# Fitting a nanobody to an NTF2 family protein

The surface this nanobody covers combines a helix, several strands and nearby loops of a nuclear transport factor 2 family protein from Aureibaculum. It mixes hydrophobic side chains with polar and charged ones.

Target sequence: MSQMTFAQSNDELEIKEVIDVFFEGLHAGDTLKIKETVGGKVIMQSVNNSGLKSVIFSDFLKNIASINPETTKIKEKIISLNIKSDGVMANAWAPYEFYINSEFSHCGINSFQLIKIEGNWKIIYIIDTRRKDNCN

Starting nanobody: QVKLQQSGGGLVQPGGSLRLSCAASESLNIFHVLGWYRQAPGNQRELVATIDFFGFIEYADSVKGRFTISRDNAKNTVYLQMNNLEPGDTAVYYCNLQDKELSEDDEDYWGQGTQVTVSS

Predicted starting complex, target first:
């Protein structure tokens, strides 16, 4: 049996592609590619036992662009990606490990919120957790 | 090994503004978390703000909306813009660098301290 619910399956593939492009941009220091995956005034945050941290998206892009590729390579390894969608809104749950120059830095969960704008999925909110222990 | 040289500070009236700067003696990198702490007489040193390499920022509740931390990786410098200063902001302000290298040997570095005094 090969029948899938058409709308759910198509949305999940599109949302996965948006998230993949975001991380391709991150890994390459390609701020234009990152910007194309987000919508509006995207909110980016991180939380741990010490509290909630926020970044202004334009500063995030500036800092990504400042990474010297000759000395520093970053890699966010996505362990799995669970997507739920409801027509014009979606979320994604993505356990991850973060590496700098192939060495483990930290792990956690990315939580994404997306909306569909003019037929295109865009990330509008990212929050993660960061820790060095109890990874997947 | 890393030296932090602070500048700025001084005496200001309530409602005034000051900008603190802190320059690191070595290049800032992805492992460095920069911050500002303060200590008023008779009190423990308390967090004011932190900023990591990617620009993720945390502020103490007491300064939120009035203070802005920023970093310029090209200049190896972290800044604290302090607006709408209140007498309760009077303290010695310290720059901090936390080296979050992947090894177990984390090291903190501190600047020399800069007095900020808010009085009428």
């Amino acid at each position: 049996m090969s029948q899938m619910t058409f709308a759910q399956s198509n949305d999940e593939l599109e949302i996965k592609e948006v998230i993949d492009v975001f991380f391709e941009g991150l890994h390459a220091g390609d701020t234009l590619k990152i910007k194309e995956t987000v919508g509006g005034k995207v909110i980016m945050q991180s939380v741990n036992n010490s509290g909630l941290k926020s970044v202004i998206f334009s500063d995030f892009l500036k800092n990504i662009a400042s990474i010297n590729p000759e000395t520093t390579k970053i890699k966010e390894k996505i362990i799995s990606l669970n997507i739920k969608s409801d027509g014009v809104m979606a979320n994604a749950w993505a356990p991850y490990e973060f590496y700098i120059n192939s060495e483990f830095s930290h792990c956690g969960i990315n939580s994404f919120q997306l909306i569909k704008i003019e037929g295109n999925w865009k990330i509008i909110y990212i929050i993660d957790t960061r820790r060095k222990d109890n990874c997947n | 090994q890393v030296k932090l040289q602070q500048s700025g500070g001084g005496l200001v009236q309530p409602g005034g503004s000051l900008r603190l700067s802190c320059a690191a003696s070595e290049s800032l990198n992805i492992f460095h978390v920069l911050g500002w702490y303060r200590q008023a007489p008779g009190n423990q040193r308390e967090l004011v703000a932190t900023i990591d390499f990617f620009g993720f920022i945390e502020y103490a509740d007491s300064v939120k909306g009035r203070f802005t931390i920023s970093r310029d990786n090209a200049k190896n410098t972290v800044y604290l813009q302090m607006n709408n200063l209140e007498p309760g902001d009077t303290a010695v302000y310290y720059c901090n660098l936390q080296d979050k290298e992947l090894s177990e040997d984390d090291e903190d570095y501190w600047g020399q301290g800069t007095q900020v005094t808010v009085s009428s």

All structures and outcomes here are computed predictions, with no affinity measurements behind them. Numbering runs sequentially along each chain and follows no antibody scheme. Substitutions are always in the binder, and each variant is compared with the working design, the best so far.

## CDR2 and its neighboring loops

Problem: Binder F53 touches target N63 and I67, F54 lies against target F60, I64, I74 and F98, and E101 grazes target K132. Is F53→D + F54→H + E101→D worth pursuing?

Solution: No, predicted binding is far worse, and no reliable pose emerges. Putting polar groups against a largely hydrophobic patch is a plausible cause.

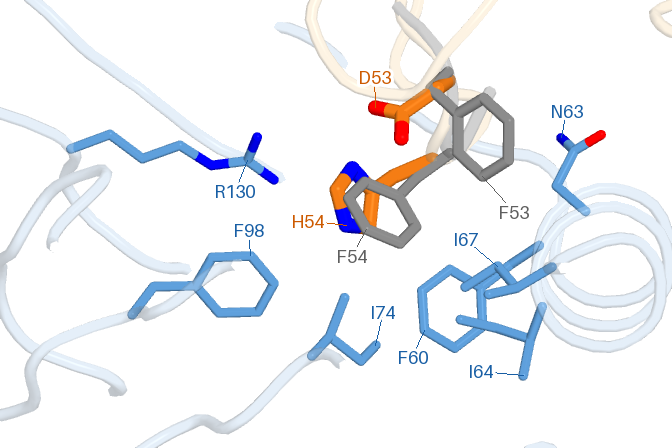
F54→H and F53→D, laid onto the earlier pose near target F60, N63 and I67, with old side chains gray, new ones orange and target residues blue. In every panel, a dashed line is a polar contact in that particular model; only those that persist from model to model count as bonds in the text.

Problem: Binder F31 rests on target I100, and E58 forms a salt bridge with target K53. Is F31→R + E58→D a gain-of-affinity change?

Solution: No, predicted affinity drops sharply. In a different pose, R31 hydrogen-bonds to target T71 and T72, while D58, perhaps too short, finds no steady partner.

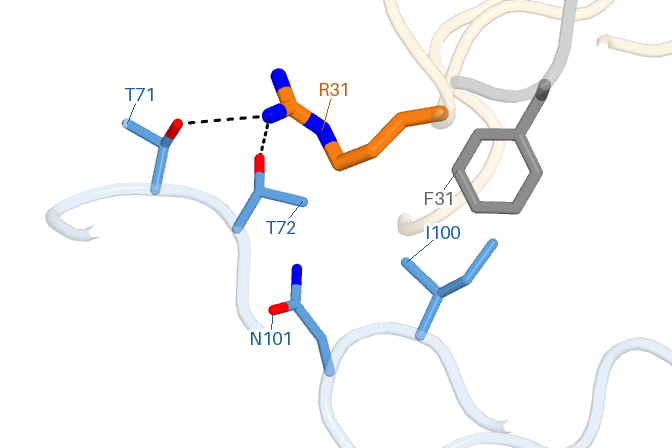
F31→R beside target T71, T72 and I100.

Problem: Binder F31 touches target I100, V33 has no steady contact, and K100 brushes target K132. Does F31→R + V33→T + K100→E leave binding better or worse?

Solution: Better, by prediction, and this becomes the working design. R31 keeps contact with target I100, hydrogen-bonds to its backbone and forms a salt bridge with target E103. Binder E100 makes a backbone hydrogen bond to target K132, while T33 has no steady partner. Improved charge matching may outweigh the loss of binder E58's salt bridge and F54's contact with target I74, though no substitution can take sole credit.

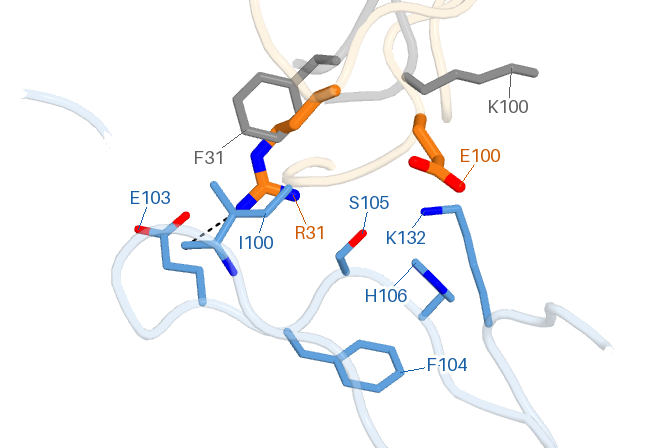
F31→R and K100→E near target I100, E103 and K132.

Problem: Binder R31 pairs with target E103, D52 pairs with target R130, and F53 meets target N63 and I67. Does R31→Y + D52→E + F53→V retain, exceed or fall short of the working design's binding?

Solution: It is predicted to fall far short, with no dependable pose. Tyrosine cannot form R31's salt bridge, glutamate lengthens the acid facing R130, and valine offers less surface. Any of these could contribute.

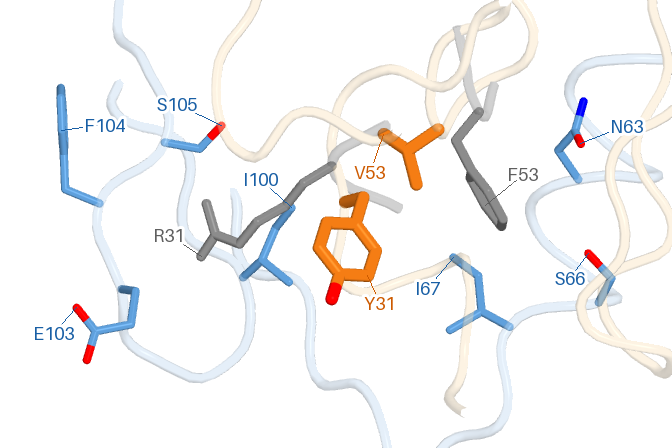
F53→V and R31→Y near target N63, I67, I100 and E103.

Problem: Binder T50 grazes target K53, F53 meets target N63 and I67, and E101 grazes target K132. Does T50→N + F53→I + E101→M hold the target more tightly?

Solution: Seemingly not; its modelled grip loosens greatly. N50 still grazes K53, and M101 settles against target I100, E103, F104 and S105. But I53 only brushes target F98, and binder R31 loses its salt bridge. These losses probably outweigh the added packing.

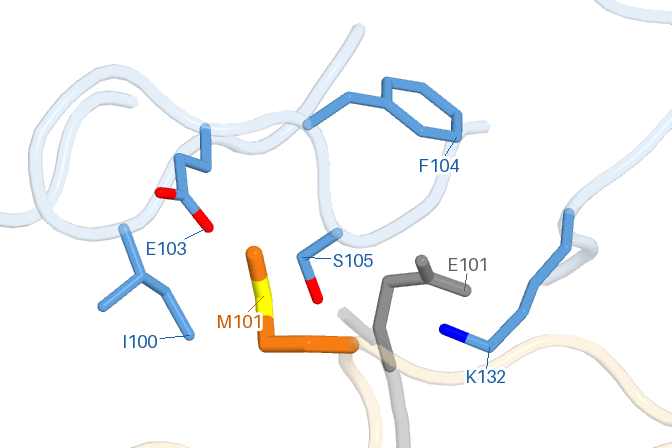
E101→M beside target I100, E103, F104 and S105.

## The hydrophobic patch and the strand beside it

Problem: Binder R31 engages target I100 and E103. F54 lies against target F60, I64 and F98, with a backbone hydrogen bond to N63. Is R31→F + F54→Y worth pursuing?

Solution: No, it is predicted to bind worse. Y54 keeps the same partners, while F31 touches I100 but makes neither of arginine's polar bonds. That loss may explain the decline, although the added hydroxyl could also carry a cost.

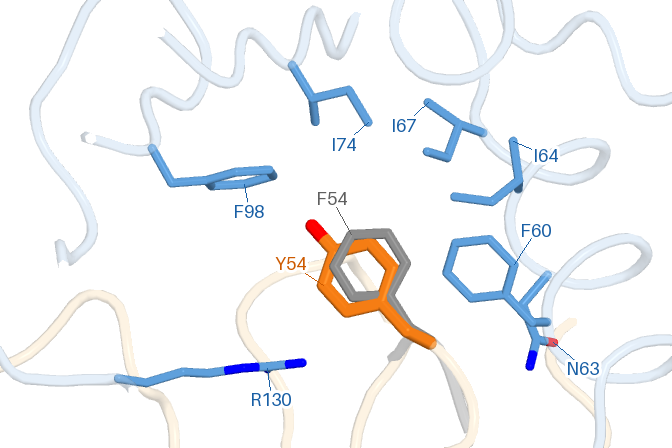
F54→Y among target F60, N63, I64 and F98.

Problem: Binder F54 covers the patch around target F60, while F56 spans target M44 to S46, K53 to V55, and F60. Does F54→G + F56→P gain affinity?

Solution: No, computed affinity falls steeply, and the pose is uncertain. Removing both rings probably strips out the central packing, and glycine and proline may also reshape the loop.

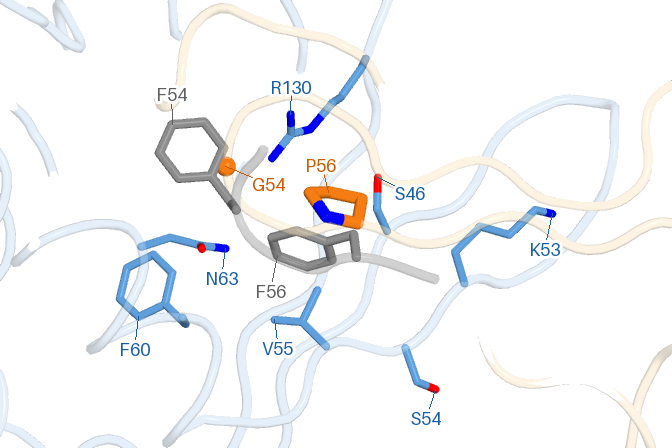
F56→P and F54→G near target S46, V55, F60 and N63.

Problem: Binder F56 lies across the target's strands, I57 makes a backbone-to-backbone hydrogen bond with target S54, and L102 has no steady contact. Does F56→I + I57→D + L102→R bind better or worse?

Solution: Far worse, in the model. The pose shifts, taking I56 to target H106, R130 and K132, and D57 to a hydrogen bond with target S50. R102 finds no steady partner. Binder R31's salt bridge and F54's hydrogen bond also disappear, suggesting that the original residues 56 and 57 help position the whole binder.

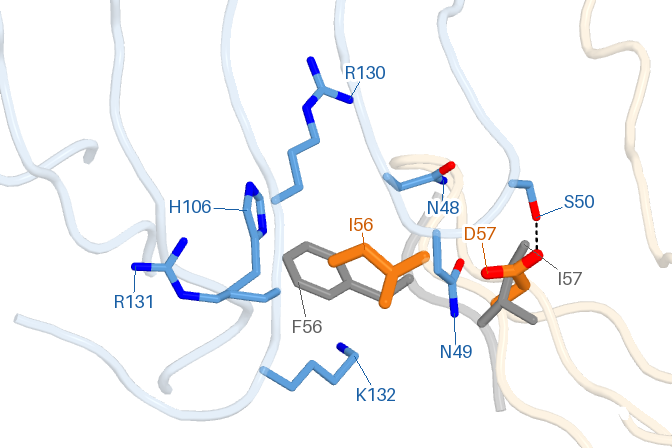
F56→I and I57→D near target S50, H106, R130 and K132, with the old binder laid onto the new pose.

Problem: Binder F53 touches target I67 and makes a backbone hydrogen bond to N63, while E101 skims target K132. Does F53→V + E101→Q retain, exceed or fall short of the working design's binding?

Solution: Predicted binding falls far short. Q101 hydrogen-bonds to the backbone of target E103 and F104, but binder R31 loses its bridge to E103, and V53 merely brushes N63. The vanished backbone bond suggests that the F53 ring helps hold its own main chain in place.

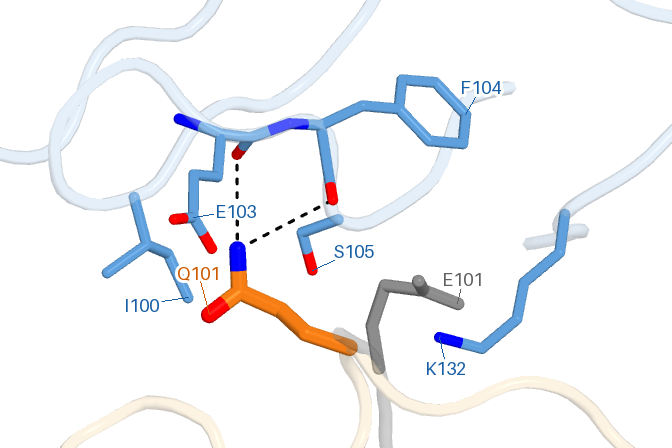
E101→Q beside target E103, F104 and S105.

Problem: Binder F56 covers the strands around target S46 and V55, and E100 has a backbone hydrogen bond with target K132. Does F56→Q + E100→L hold on more tightly?

Solution: Seemingly not; the predicted hold is much weaker, with no trustworthy pose. Flexible, polar glutamine is probably a poor replacement for a broad ring, and leucine removes a negative charge near K132.

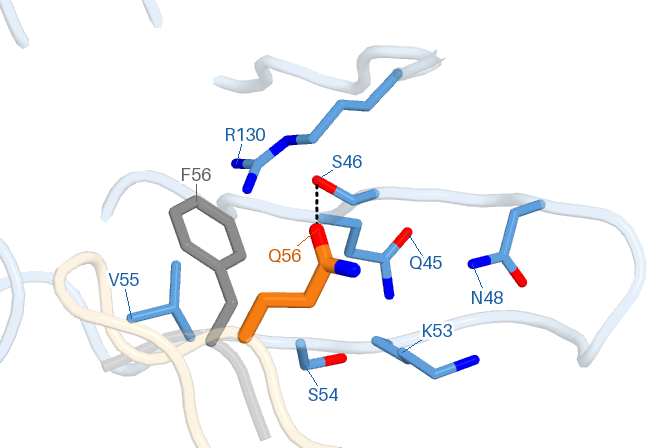
F56→Q near target S46, K53, S54 and V55.

Problem: Binder F54 contacts target F60, I64 and F98, while E101 just reaches target K132. Is F54→V + E101→W worth pursuing?

Solution: No, it is expected to bind far worse. W101 rests on target I100. V54 keeps F60, I64 and the bond to N63 but misses F98, and binder F56 loses contact with F60. Valine may be too small to fill this space.

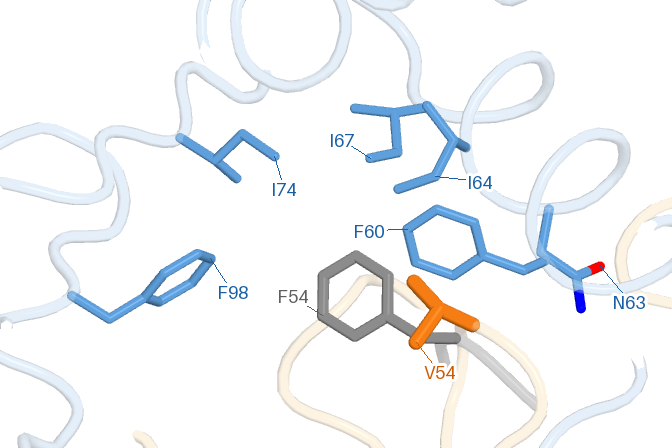
F54→V among target F60, I64 and F98.

Problem: Binder R31 engages target I100 and E103, F54 occupies the hydrophobic patch, and E101 skims target K132. Does R31→P + F54→Y + E101→D gain affinity?

Solution: No, predicted affinity is greatly reduced. P31 keeps only its packing on I100, Y54 trades target I64 for R130, and D101 makes only glancing contacts. Binder I30 also leaves target T72 and I100, so proline may distort CDR1.

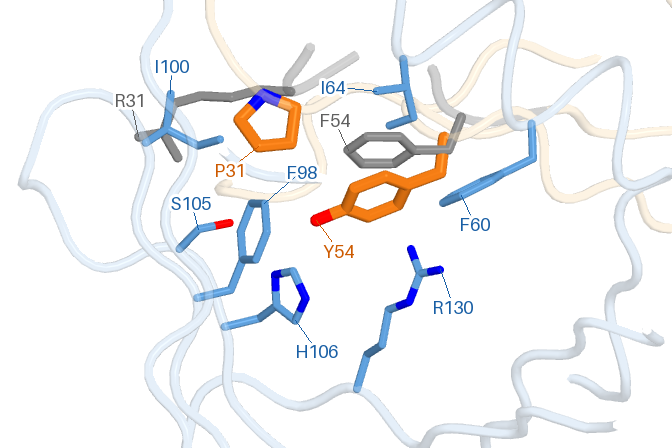
F54→Y and R31→P near target F60, F98, I100 and R130.

## The helix face and the flanking loops

Problem: Binder F53 meets target N63 and I67, E58 rests on target K53, and L102 has no steady partner. Does F53→M + E58→S + L102→F bind better or worse?

Solution: Far worse, by prediction. S58 still touches K53, and F102 grazes target S105. M53 moves to target F98 and gives up both helix contacts, which suggests that hydrophobicity alone is not enough at this position.

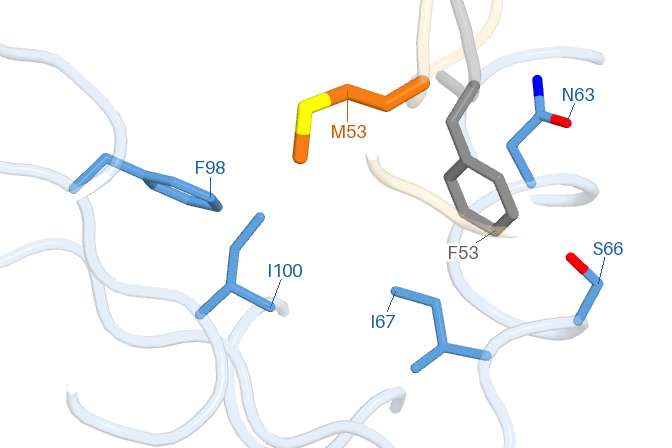
F53→M near target N63, I67 and F98.

Problem: Binder G55 skims target S54, V55 and N63, F56 spans the strands, and E58 touches target K53. Does G55→L + F56→D + E58→I retain, exceed or fall short of the working design's binding?

Solution: It falls far short in the model, which finds no convincing pose. Leucine may crowd the space glycine occupied, and aspartate would put a charge where a ring was packed.

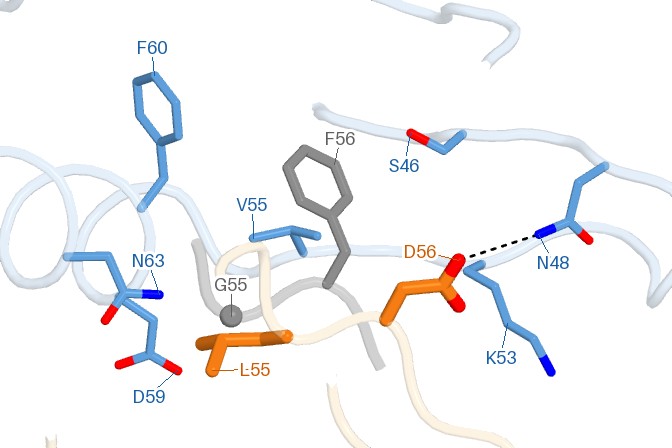
F56→D and G55→L near target S46, V55, F60 and N63.

Problem: Binder D99 and D105, both in CDR3, make no steady contact with the target. Does D99→E + D105→P hold on more tightly?

Solution: Seemingly yes; predicted binding improves, and this becomes the working design. Neither new residue makes steady contact, so the effect appears indirect. Binder E100 gains a salt bridge with target K132, L102 reaches target R131, and I30 adds target I67. Proline restricts the backbone and may favor a suitable loop shape, but its effect cannot be separated from that of E99.

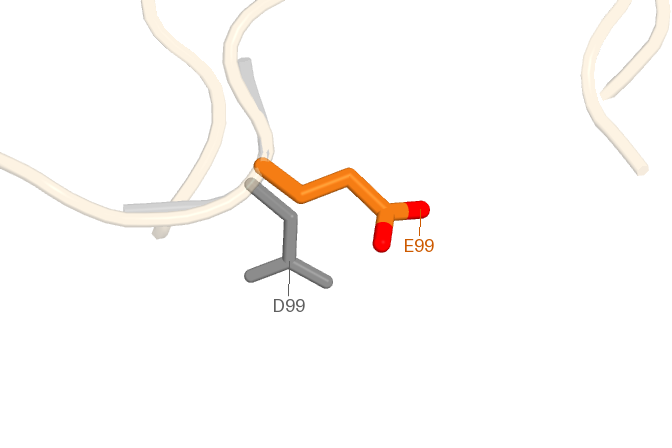
D99→E, with no target residue close enough to be drawn.

Problem: Binder R31 contacts target I100 and E103, F53 lies on target N63 and I67, and F54 meets target F60, I64 and F98. Is R31→F + F53→W + F54→Q worth pursuing?

Solution: No, computed binding is far worse. F31 packs against target T72, I74 and I100 but cannot form the salt bridge. W53 leaves the helix for F98, and Q54 hydrogen-bonds to target R130 while losing I64 and F98. The new contacts apparently do not repay the lost ones.

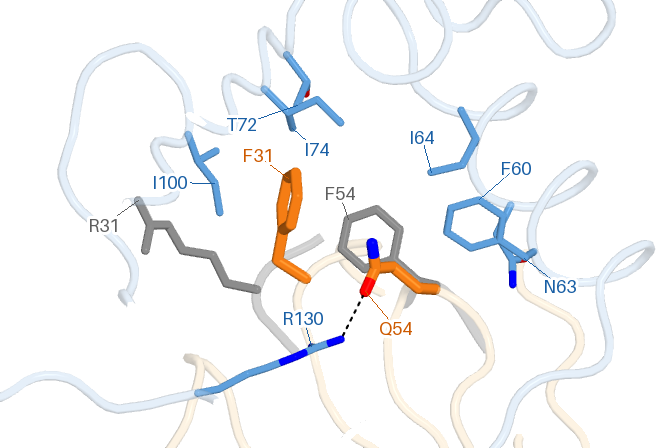
F54→Q and R31→F near target F60, T72, I74, I100 and R130.

Problem: Binder R31 pairs with target E103, F54 sits against target F60, I64 and F98, and I57 bonds to the backbone of target S54. Does R31→S + F54→Y + I57→L gain affinity?

Solution: No, predicted affinity drops sharply. L57 preserves the backbone bond, but S31 only brushes target I100, and Y54 loses F98. The missing salt bridge and reduced packing are the likely costs.

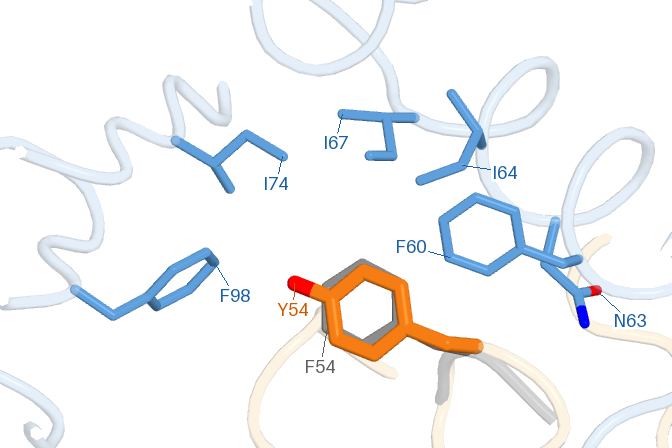
F54→Y near target F60, I64 and F98.

## The interface as a whole

The best design carries F31→R + V33→T + D99→E + K100→E + D105→P. It is predicted to bind far better than the starting nanobody, with a confidently modelled interface.

Final nanobody: QVKLQQSGGGLVQPGGSLRLSCAASESLNIRHTLGWYRQAPGNQRELVATIDFFGFIEYADSVKGRFTISRDNAKNTVYLQMNNLEPGDTAVYYCNLQEEELSEPDEDYWGQGTQVTVSS

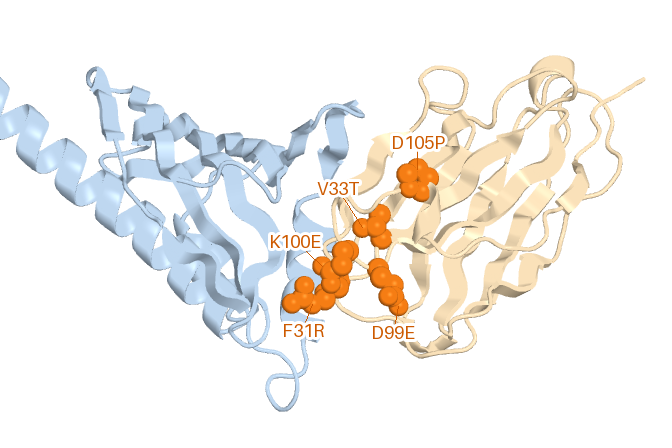
The final complex, with the target pale blue, the binder pale orange and side chains that differ from the start as orange spheres.

The predictions favor three phenylalanines in the binder's CDR2: F53 on target N63 and I67, F54 against target F60, I64 and F98, and F56 across the strands. Every variant that replaces one fares worse, even with another aromatic residue, though each also carries other substitutions. Backbone hydrogen bonds from binder F53 and F54 to target N63, and from I57 to target S54, accompany this packing.

Around that core, the models favor complementary charges: binder R31 for target E103, D52 for target R130, and E100 for target K132. Hydrophobic I30 covers target I67, T72 and I100, while L102 rests on target R131. CDR3 residues without steady contacts may help by shaping the loop.

The predictions argue against shrinking the three rings, making them polar, or giving up R31's salt bridge for extra contacts at binder position 101.